# Nanobody edits against NusA

The target is the probable transcription termination protein NusA from Nitrososphaerota.

Target sequence: MTDEEIKLTEREMRLVSLFQSYTGATVLDCLADDDQIVFLVREGEFGRAIGKKGVKIQELSNLLKKRLKVVEYCGDAASFLSNAVKPAKAREVKIVPGKDGQLTAIIRVDPEDKAMVIGRGGRNVGIVRRMAKRHFKIERVVIE

Starting nanobody, numbered sequentially rather than by an antibody scheme: EVQLVESGGGLVQAGGSLRLSCVASGITVSRNNMAWYRQPPGNERDWVATIVGRLINYADSVKGRFTVSRDNAKNTLYLQMNSLEPEDTATYYCWDVTNQIWGQGTLVTVSS

Co-folded model of the target and the binder:
């Protein structure tokens, strides 16, 4: 089996370098948009990445003038997707083929969390979708 | 080169059981997204089950009767089919969703 190599932009590489230096956590992927930066960290390193009471992430967020999110990698796709929607709780994860044979992940969350998980203009779920495609070849993500 | 070879098909009476195997080479079954499909005679391929890591999802028509498992040491995906009905008659295919590679198929015929 071959793990696929993740290619980062020059900007993303600089963000990763800063994050790793500051936190001591290993970053496997970095996805940024205008509003936020998401760091995918190695399994077992979530606490190291965010620091006690989230202080490390808060300090970096202030420095970068961006909202930061840390997602813990897991080799199991359902567990990974559950991590990606935190702090919402994934009540159920299903992965089924769509019409074109490509996979769709369906993540059920509590109704009161749905808007937060999707995000304004779908930006939060869009990042989850990009990670799912990149790391698990899951083409679509739907929040229910 | 990725190859998927299904086996274990045959003729079985309604109510019977059969276990299909999909032996993979060129990939690791536990790391790829996999699926079982079936093609009834003269019809399109229908989805049966999707296997992504430890998560397995089944089509409603087979839920409760069919079970997917795998043996990582043998790089093999299994489909245990219980309480077979004539409507389950089809060629069964293993599908590597990640690489979009089909196996050759194995024919299951369920007689009444």
């Amino acid at each position: 089996m071959t793990d696929e190599e993740i290619k980062l932009t020059e900007r993303e590489m600089r963000l990763v370098s800063l994050f790793q230096s500051y936190t001591g956590a290993t970053v496997l992927d970095c996805l940024a948009d205008d509003d936020q930066i998401v760091f995918l960290v190695r399994e077992g390193e979530f606490g190291r990445a965010i620091g006690k009471k989230g202080v490390k992430i808060q300090e970096l967020s202030n420095l970068l003038k961006k909202r930061l999110k840390v997602v813990e990698y897991c080799g199991d796709a359902a567990s990974f997707l559950s991590n990606a929607v935190k702090p919402a709780k994934a009540r159920e994860v299903k992965i089924v083929p769509g019409k074109d044979g490509q996979l769709t992940a369906i993540i059920r969350v509590d109704p009161e969390d749905k808007a937060m998980v999707i995000g304004r203009g779908g930006r939060n779920v869009g990042i989850v979708r990009r990670m799912a495609k990149r790391h698990f070849k899951i083409e679509r993500v739907v929040i229910e | 080169e990725v190859q998927l070879v299904e086996s274990g098909g045959g003729l079985v009476q309604a109510g019977g059981s059969l276990r299909l195997s999909c032996v993979a080479s060129g990939i690791t079954v536990s790391r790829n997204n996999m699926a079982w499909y079936r093609q009834p005679p003269g019809n399109e391929r229908d989805w049966v089950a999707t296997i992504v890591g430890r998560l397995i999802n089944y089509a409603d028509s087979v839920k409760g009767r069919f079970t997917v498992s795998r043996d990582n040491a043998k790089n093999t995906l299994y489909l245990q089919m219980n309480s077979l009905e004539p409507e389950d008659t089809a060629t069964y295919y293993c599908w590597d969703v990640t690489n979009q590679i089909w196996g050759q198929g194995t024919l299951v015929t369920v007689s009444s």

Every structure here is computed, and every verdict on binding comes from a predicted score for the interface, not from a measurement.

1. The first candidate makes the edits N57D in CDR2 and W95R in CDR3 of the starting nanobody, which serves as the template. It is predicted to bind worse. The binder's Asn57 lies against the target's Lys94 and hydrogen-bonds to the backbone of Ile95, while the binder's Trp95 only grazes target Gly101. The candidate cannot be placed reliably on the target. Aspartate lacks asparagine's hydrogen-bond donor, which may matter, but either edit could be responsible.

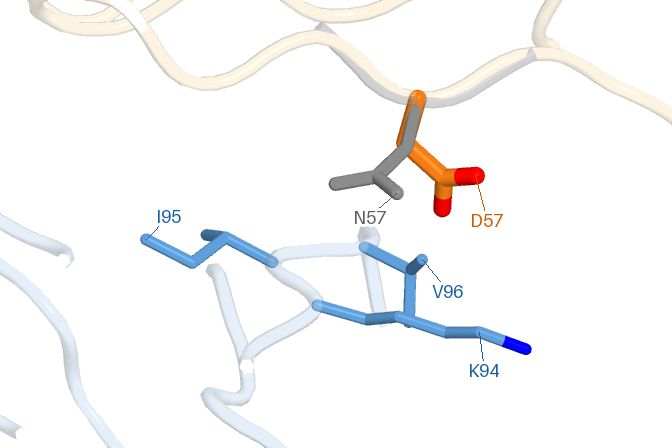
N57D overlaid on the template's pose near target Lys94, Ile95 and Val96, with the old side chain gray, the new one orange and target residues blue. The close-ups each come from a single predicted structure, whose polar contacts are dashed; some don't hold up in repeat predictions, and the text doesn't count them.

2. With N57R and Q100D, the modelled interaction gets weaker, and no dependable pose emerges. The binder's Gln100, in CDR3, has only marginal contact with target Gln102. Arginine at 57 puts a long, positive side chain where a compact amide meets the target's backbone, beside target Lys94. That looks the likelier problem, though the edits are not separated.

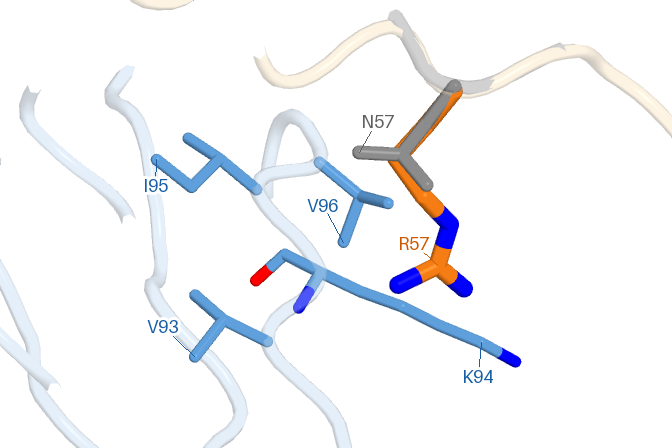
N57R overlaid on the template's pose beside target Val93, Lys94, Ile95 and Val96.

3. V52L and R54G, both in CDR2, have a negative predicted effect. In the template, Val52 rests on target Ile95 and Arg54 forms a salt bridge with target Asp76. Leucine needs more room, and glycine removes the charged side chain while loosening the loop. With the new pose uncertain, neither explanation can be preferred.

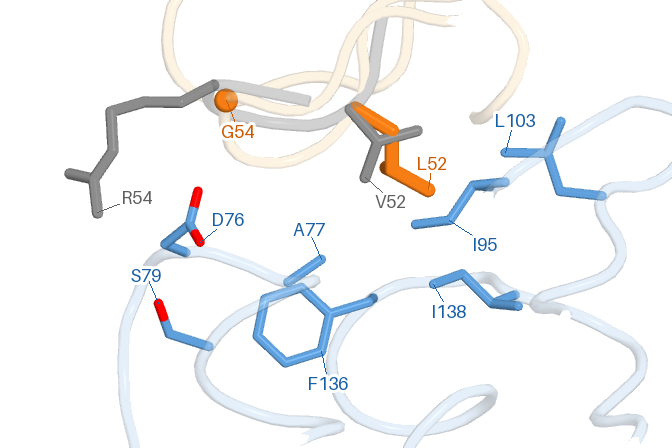
V52L and R54G overlaid on the template's pose, with target residues including Asp76, Ile95 and Leu103.

4. The candidate carrying G53N and Q100S is inferior by the score. The binder's Gly53, in CDR2, makes no lasting contact with the target, Gln100 merely brushes target Gln102, and the candidate has no trustworthy pose, so contacts explain little. Glycine can adopt backbone angles that most residues resist, and the loop may depend on that freedom.

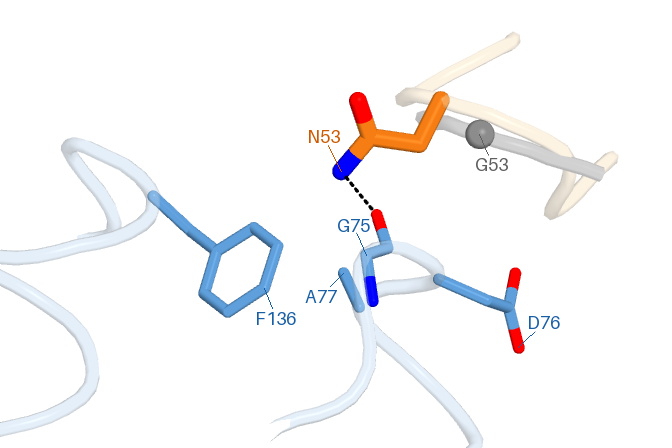
G53N with target Gly75, Asp76, Ala77 and Phe136.

5. T98L, a single edit in CDR3, makes the modelled interaction weaker. The binder's Thr98 just reaches Lys137 in a target loop, and with leucine the placement becomes unreliable. A larger, wholly nonpolar side chain may suit this charged neighbor poorly, although so light a contact is thin evidence.

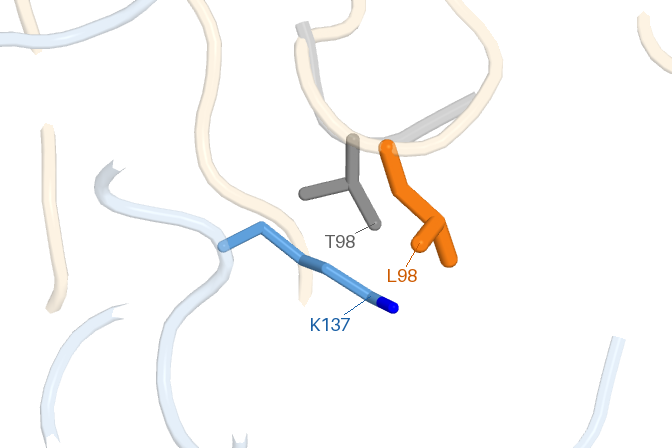
T98L beside target Lys137.

6. Combining G53I with R54K gives a candidate predicted to bind worse, with no well-defined pose. Lysine keeps the positive charge that the binder's Arg54 presents to target Asp76. Isoleucine is the more drastic change, putting a bulky, branched residue into the CDR2 loop in place of a glycine, but this pair alone cannot assign the loss.

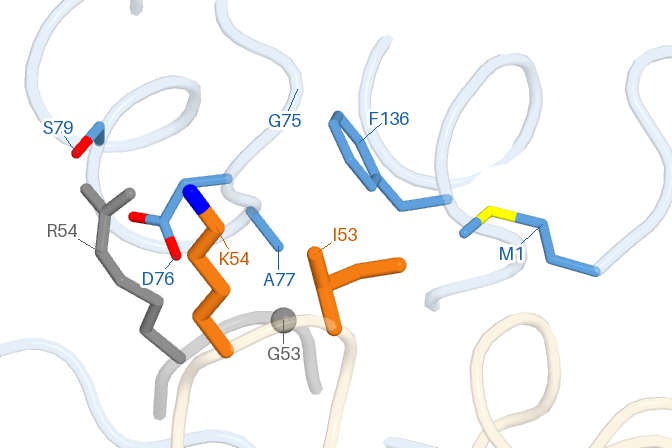
G53I and R54K with target residues including Gly75, Asp76, Ala77 and Phe136.

7. For R31F in CDR1 together with T98S, the predicted effect is negative. The binder's Arg31 has no consistent partner on the target, and serine trims a methyl group from the threonine that skims target Lys137. The model cannot settle on a placement, and the old contacts do not say why.

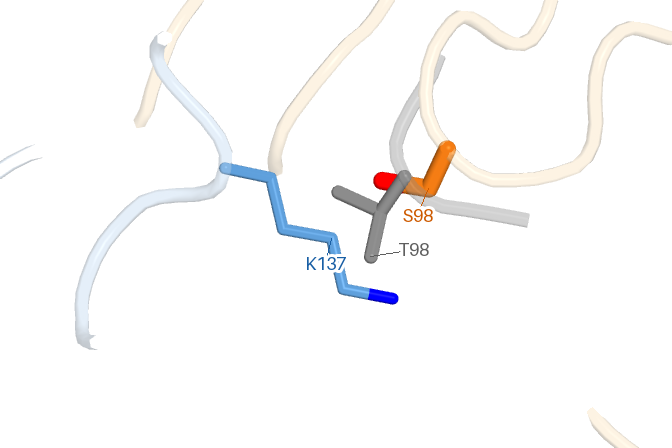
T98S beside target Lys137.

8. N57Q with W95T is inferior by the score, and its pose is doubtful. Glutamine keeps the amide of the binder's Asn57 but holds it one carbon farther out, which could spoil the hydrogen bond to the backbone of target Ile95. Threonine also removes the large ring that grazes target Gly101, so length is only one possible cause.

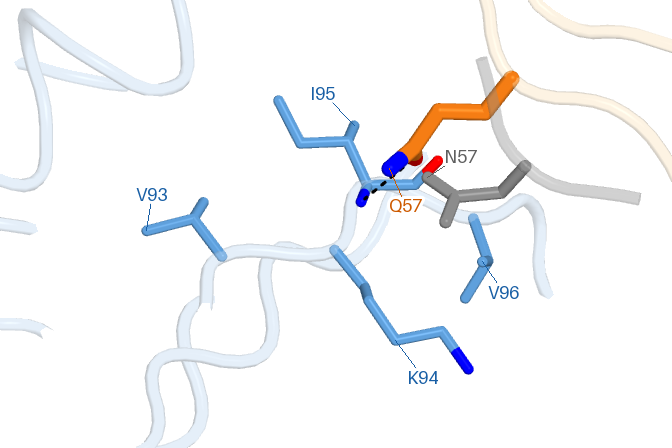
N57Q beside target Val93, Lys94, Ile95 and Val96.

9. When R31N is paired with R54K, the modelled interaction gets stronger. The binder's Asn31, like the arginine before it, makes no regular target contact. Lys54 gives up the salt bridge and only brushes target Asp76, so the contacts do not explain the gain. The salt bridge appears dispensable, and since R54K also occurs in candidate 6, suspicion there shifts toward G53I. Both edits enter the template.

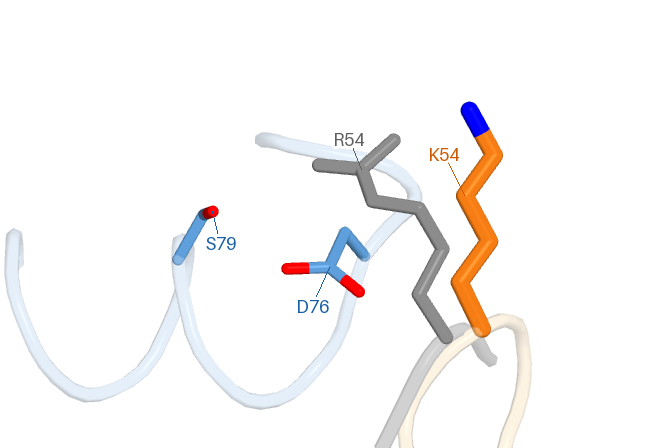
R54K with target Asp76 and Ser79.

10. N57V, made alone on the new template, is predicted to bind far worse. Valine's side chain cannot replace the hydrogen bond from the binder's Asn57 to the backbone of target Ile95, and no reliable pose remains. This isolates position 57 and, with the earlier substitutions, suggests that asparagine's particular combination of reach and polarity suits the target strand.

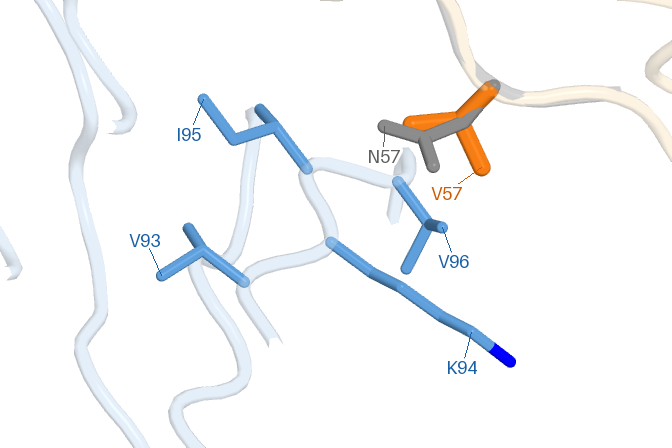
N57V overlaid on the template's pose near target Val93, Lys94, Ile95 and Val96.

11. The edits L55V in CDR2 and T98A have a strongly negative predicted effect. In the template, Leu55 leans on target Ile95 and Thr98 lightly meets target Lys137. Both replacements are shorter, and alanine also drops a hydroxyl. Lost reach is a plausible cause, but the candidate's placement is too uncertain to show it.

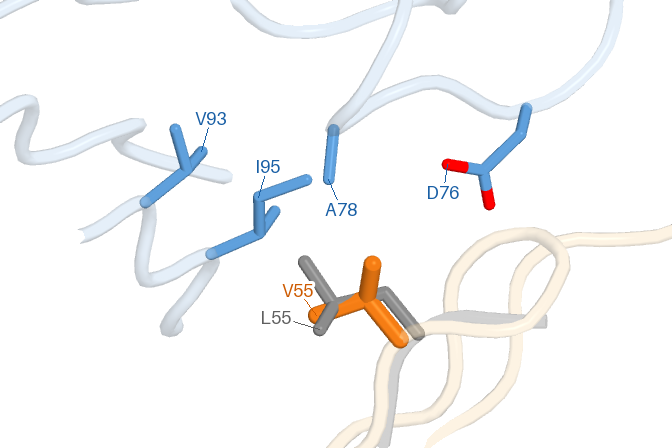
L55V with target Asp76, Ala78, Val93 and Ile95.

12. With T50Q and L55F, the modelled interaction gets much weaker. The binder's Thr50 and Leu55, both in CDR2, each sit against target Ile95. Enlarging both may crowd that residue and hold the loop away from the strand, though there is no credible pose in which to check.

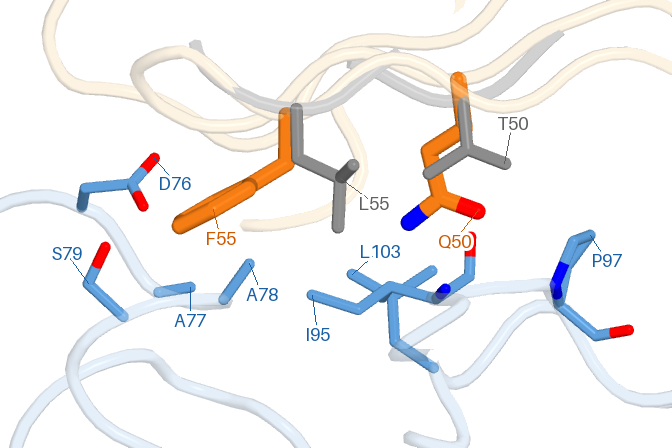
T50Q and L55F overlaid on the template's pose, with target residues including Ala78, Ile95 and Pro97.

13. The single CDR3 edit V97F is predicted to bind far better. The binder's Phe97 rests on target Leu103, as valine does, but offers a broad aromatic face. Contacts also appear elsewhere: the binder's Thr50 hydrogen-bonds to the backbone of target Ile95 and meets Pro97, and the binder's Asn57 reaches target Val96. The ring probably covers the hydrophobic patch more fully and helps seat CDR2 along the strand. The template now includes V97F.

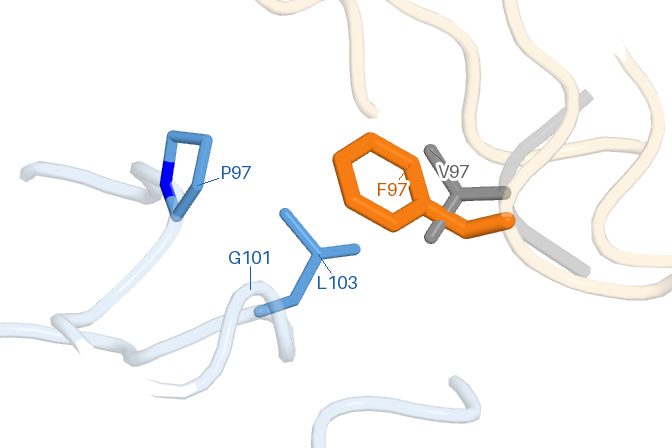
V97F with target Pro97, Gly101 and Leu103.

14. L55N with Q100K is superior by the score. The binder's Leu55 lies along target Val93, Lys94 and Ile95, whereas Asn55 touches Ala78 and Ile95 and hydrogen-bonds to the backbone of Val93 and Ile95. The binder's Lys100 loses the faint contact that glutamine has with target Gln102. Meanwhile, binder Lys54 settles against target Asp76, and binder Phe97 against target Pro97. An amide satisfying the strand's exposed backbone is the likeliest source of the gain, though it is not isolated. Both edits are carried forward.

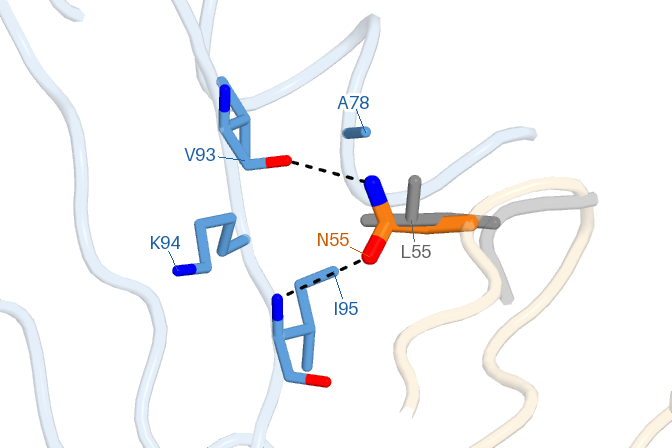
L55N with target Ala78, Val93, Lys94 and Ile95.

15. The candidate with K54R and F97L is predicted to bind much worse. The binder's Arg54 keeps the hydrogen bond that the Lys54 backbone makes to target Asp76, but no longer lies against that residue. Binder Leu97 holds target Leu103 yet misses Pro97, and binder Val52 also loses target Leu103. Leucine may be too small to span the patch, although the return to arginine could contribute.

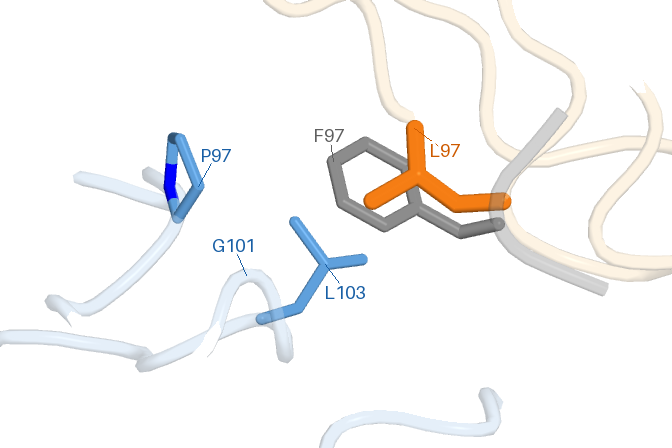
F97L with target Pro97, Gly101 and Leu103.

16. K54P and F97I leave the modelled interaction far weaker. The binder's Pro54 touches target Asp76, but proline has no backbone NH, and the hydrogen bond disappears. Binder Ile97 reaches target Leu103 but not Pro97. The binder's Asn55 loses target Ala78 and its hydrogen bonds to Val93 and Ile95, while binder Asn57 gains contact with target Ile95. A distorted CDR2 and a smaller CDR3 side chain may both be costly.

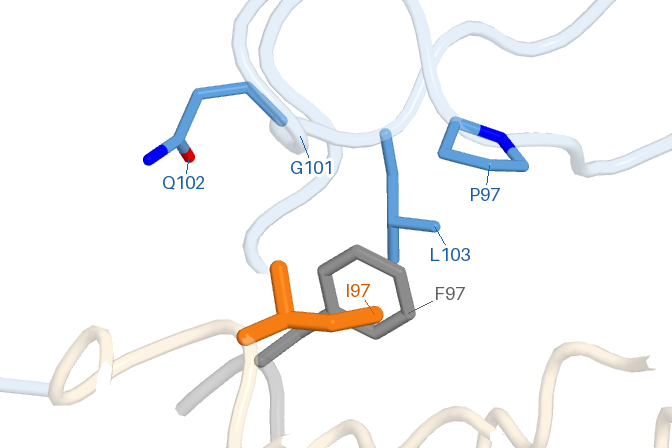
F97I with target Pro97, Gly101, Gln102 and Leu103.

17. Together, G53H and K100R are far inferior by the score. Neither lysine nor arginine at binder position 100 engages the target consistently. The binder's Gly53 grazes target Asp76, whereas His53 lies against target Phe136. That new contact comes at a price: binder Lys54 loses both its hydrogen bond and its close contact with target Asp76, and binder Asn55 leaves target Ala78. A side chain at 53 seems to displace the loop, which would also fit candidates 4 and 6.

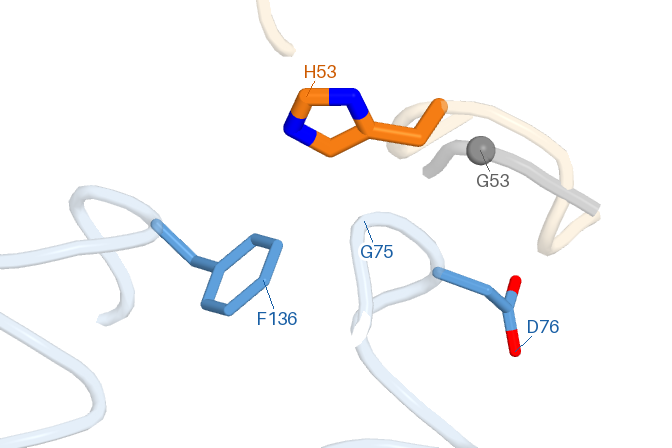
G53H with target Gly75, Asp76 and Phe136.

18. For N57Y with F97Y, the predicted effect is strongly negative. The binder's Tyr57 retains contact with target Val96 and a hydrogen bond to the Ile95 backbone, but trades Lys94 for Pro97. Binder Tyr97 keeps target Leu103, loses Pro97, meets Lys137 and hydrogen-bonds to the Gly101 backbone. The pose shifts, parting the binder's framework Trp47 from target Val96, binder Val52 from target Leu103, and binder Thr50 from its hydrogen bond to target Ile95. The new contacts apparently cannot repay this disruption, and neither tyrosine can be blamed alone.

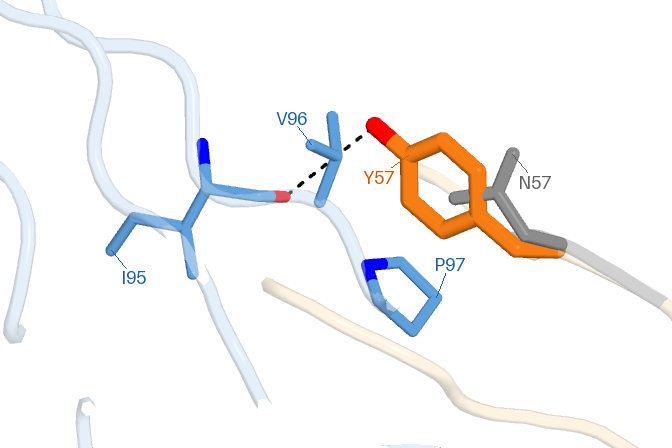
N57Y with target Ile95, Val96 and Pro97, the template overlaid on the candidate's pose.

The best design overall is candidate 14, which carries R31N, R54K, L55N, V97F and Q100K. It is predicted to bind far better than the starting nanobody, and its interface is modelled with confidence.

Final sequence: EVQLVESGGGLVQAGGSLRLSCVASGITVSNNNMAWYRQPPGNERDWVATIVGKNINYADSVKGRFTVSRDNAKNTLYLQMNSLEPEDTATYYCWDFTNKIWGQGTLVTVSS

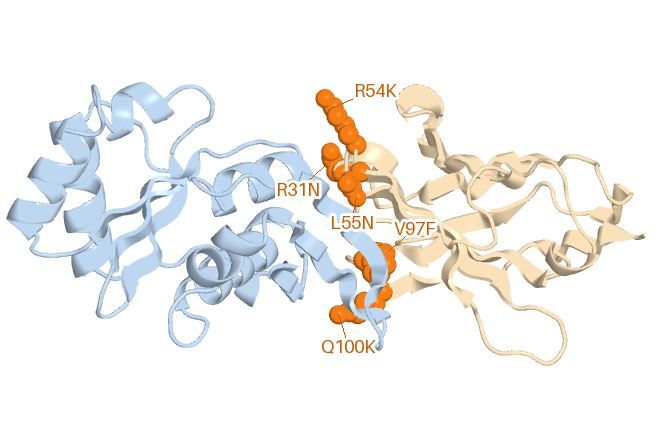
The whole final complex, with the target pale blue, the binder pale orange and side chains that differ from the start as orange spheres.

Against this target, the predictions favor a binder that hydrogen-bonds to the strand from Val93 to Pro97 and covers the neighboring hydrophobic surface. Short polar side chains suit the strand's backbone, supplied here by the binder's Thr50, Asn55 and Asn57. Phenylalanine at binder position 97, the only edit to show a gain in isolation, spans target Pro97 and Leu103. The binder's Trp47 and Val52 add nonpolar cover over target Ile95, Val96, Pro97 and Leu103, and binder Asn33 meets target Leu103 and bonds to the Phe136 backbone. At the edges, the favored residues are glycine at 53, lysine at 54 with its backbone free to bond to target Asp76, and threonine at 98 beside target Lys137.

The predictions argue against replacing the binder's Asn57 or Thr98, adding a side chain at 53, placing proline at 54, enlarging 50 or 52, or exchanging Phe97 for an aliphatic residue or tyrosine. Most of these warnings come from paired edits and are correspondingly tentative. What the models favor throughout is keeping CDR2 seated on the strand, rather than preserving a salt bridge or adding a contact that moves the loop.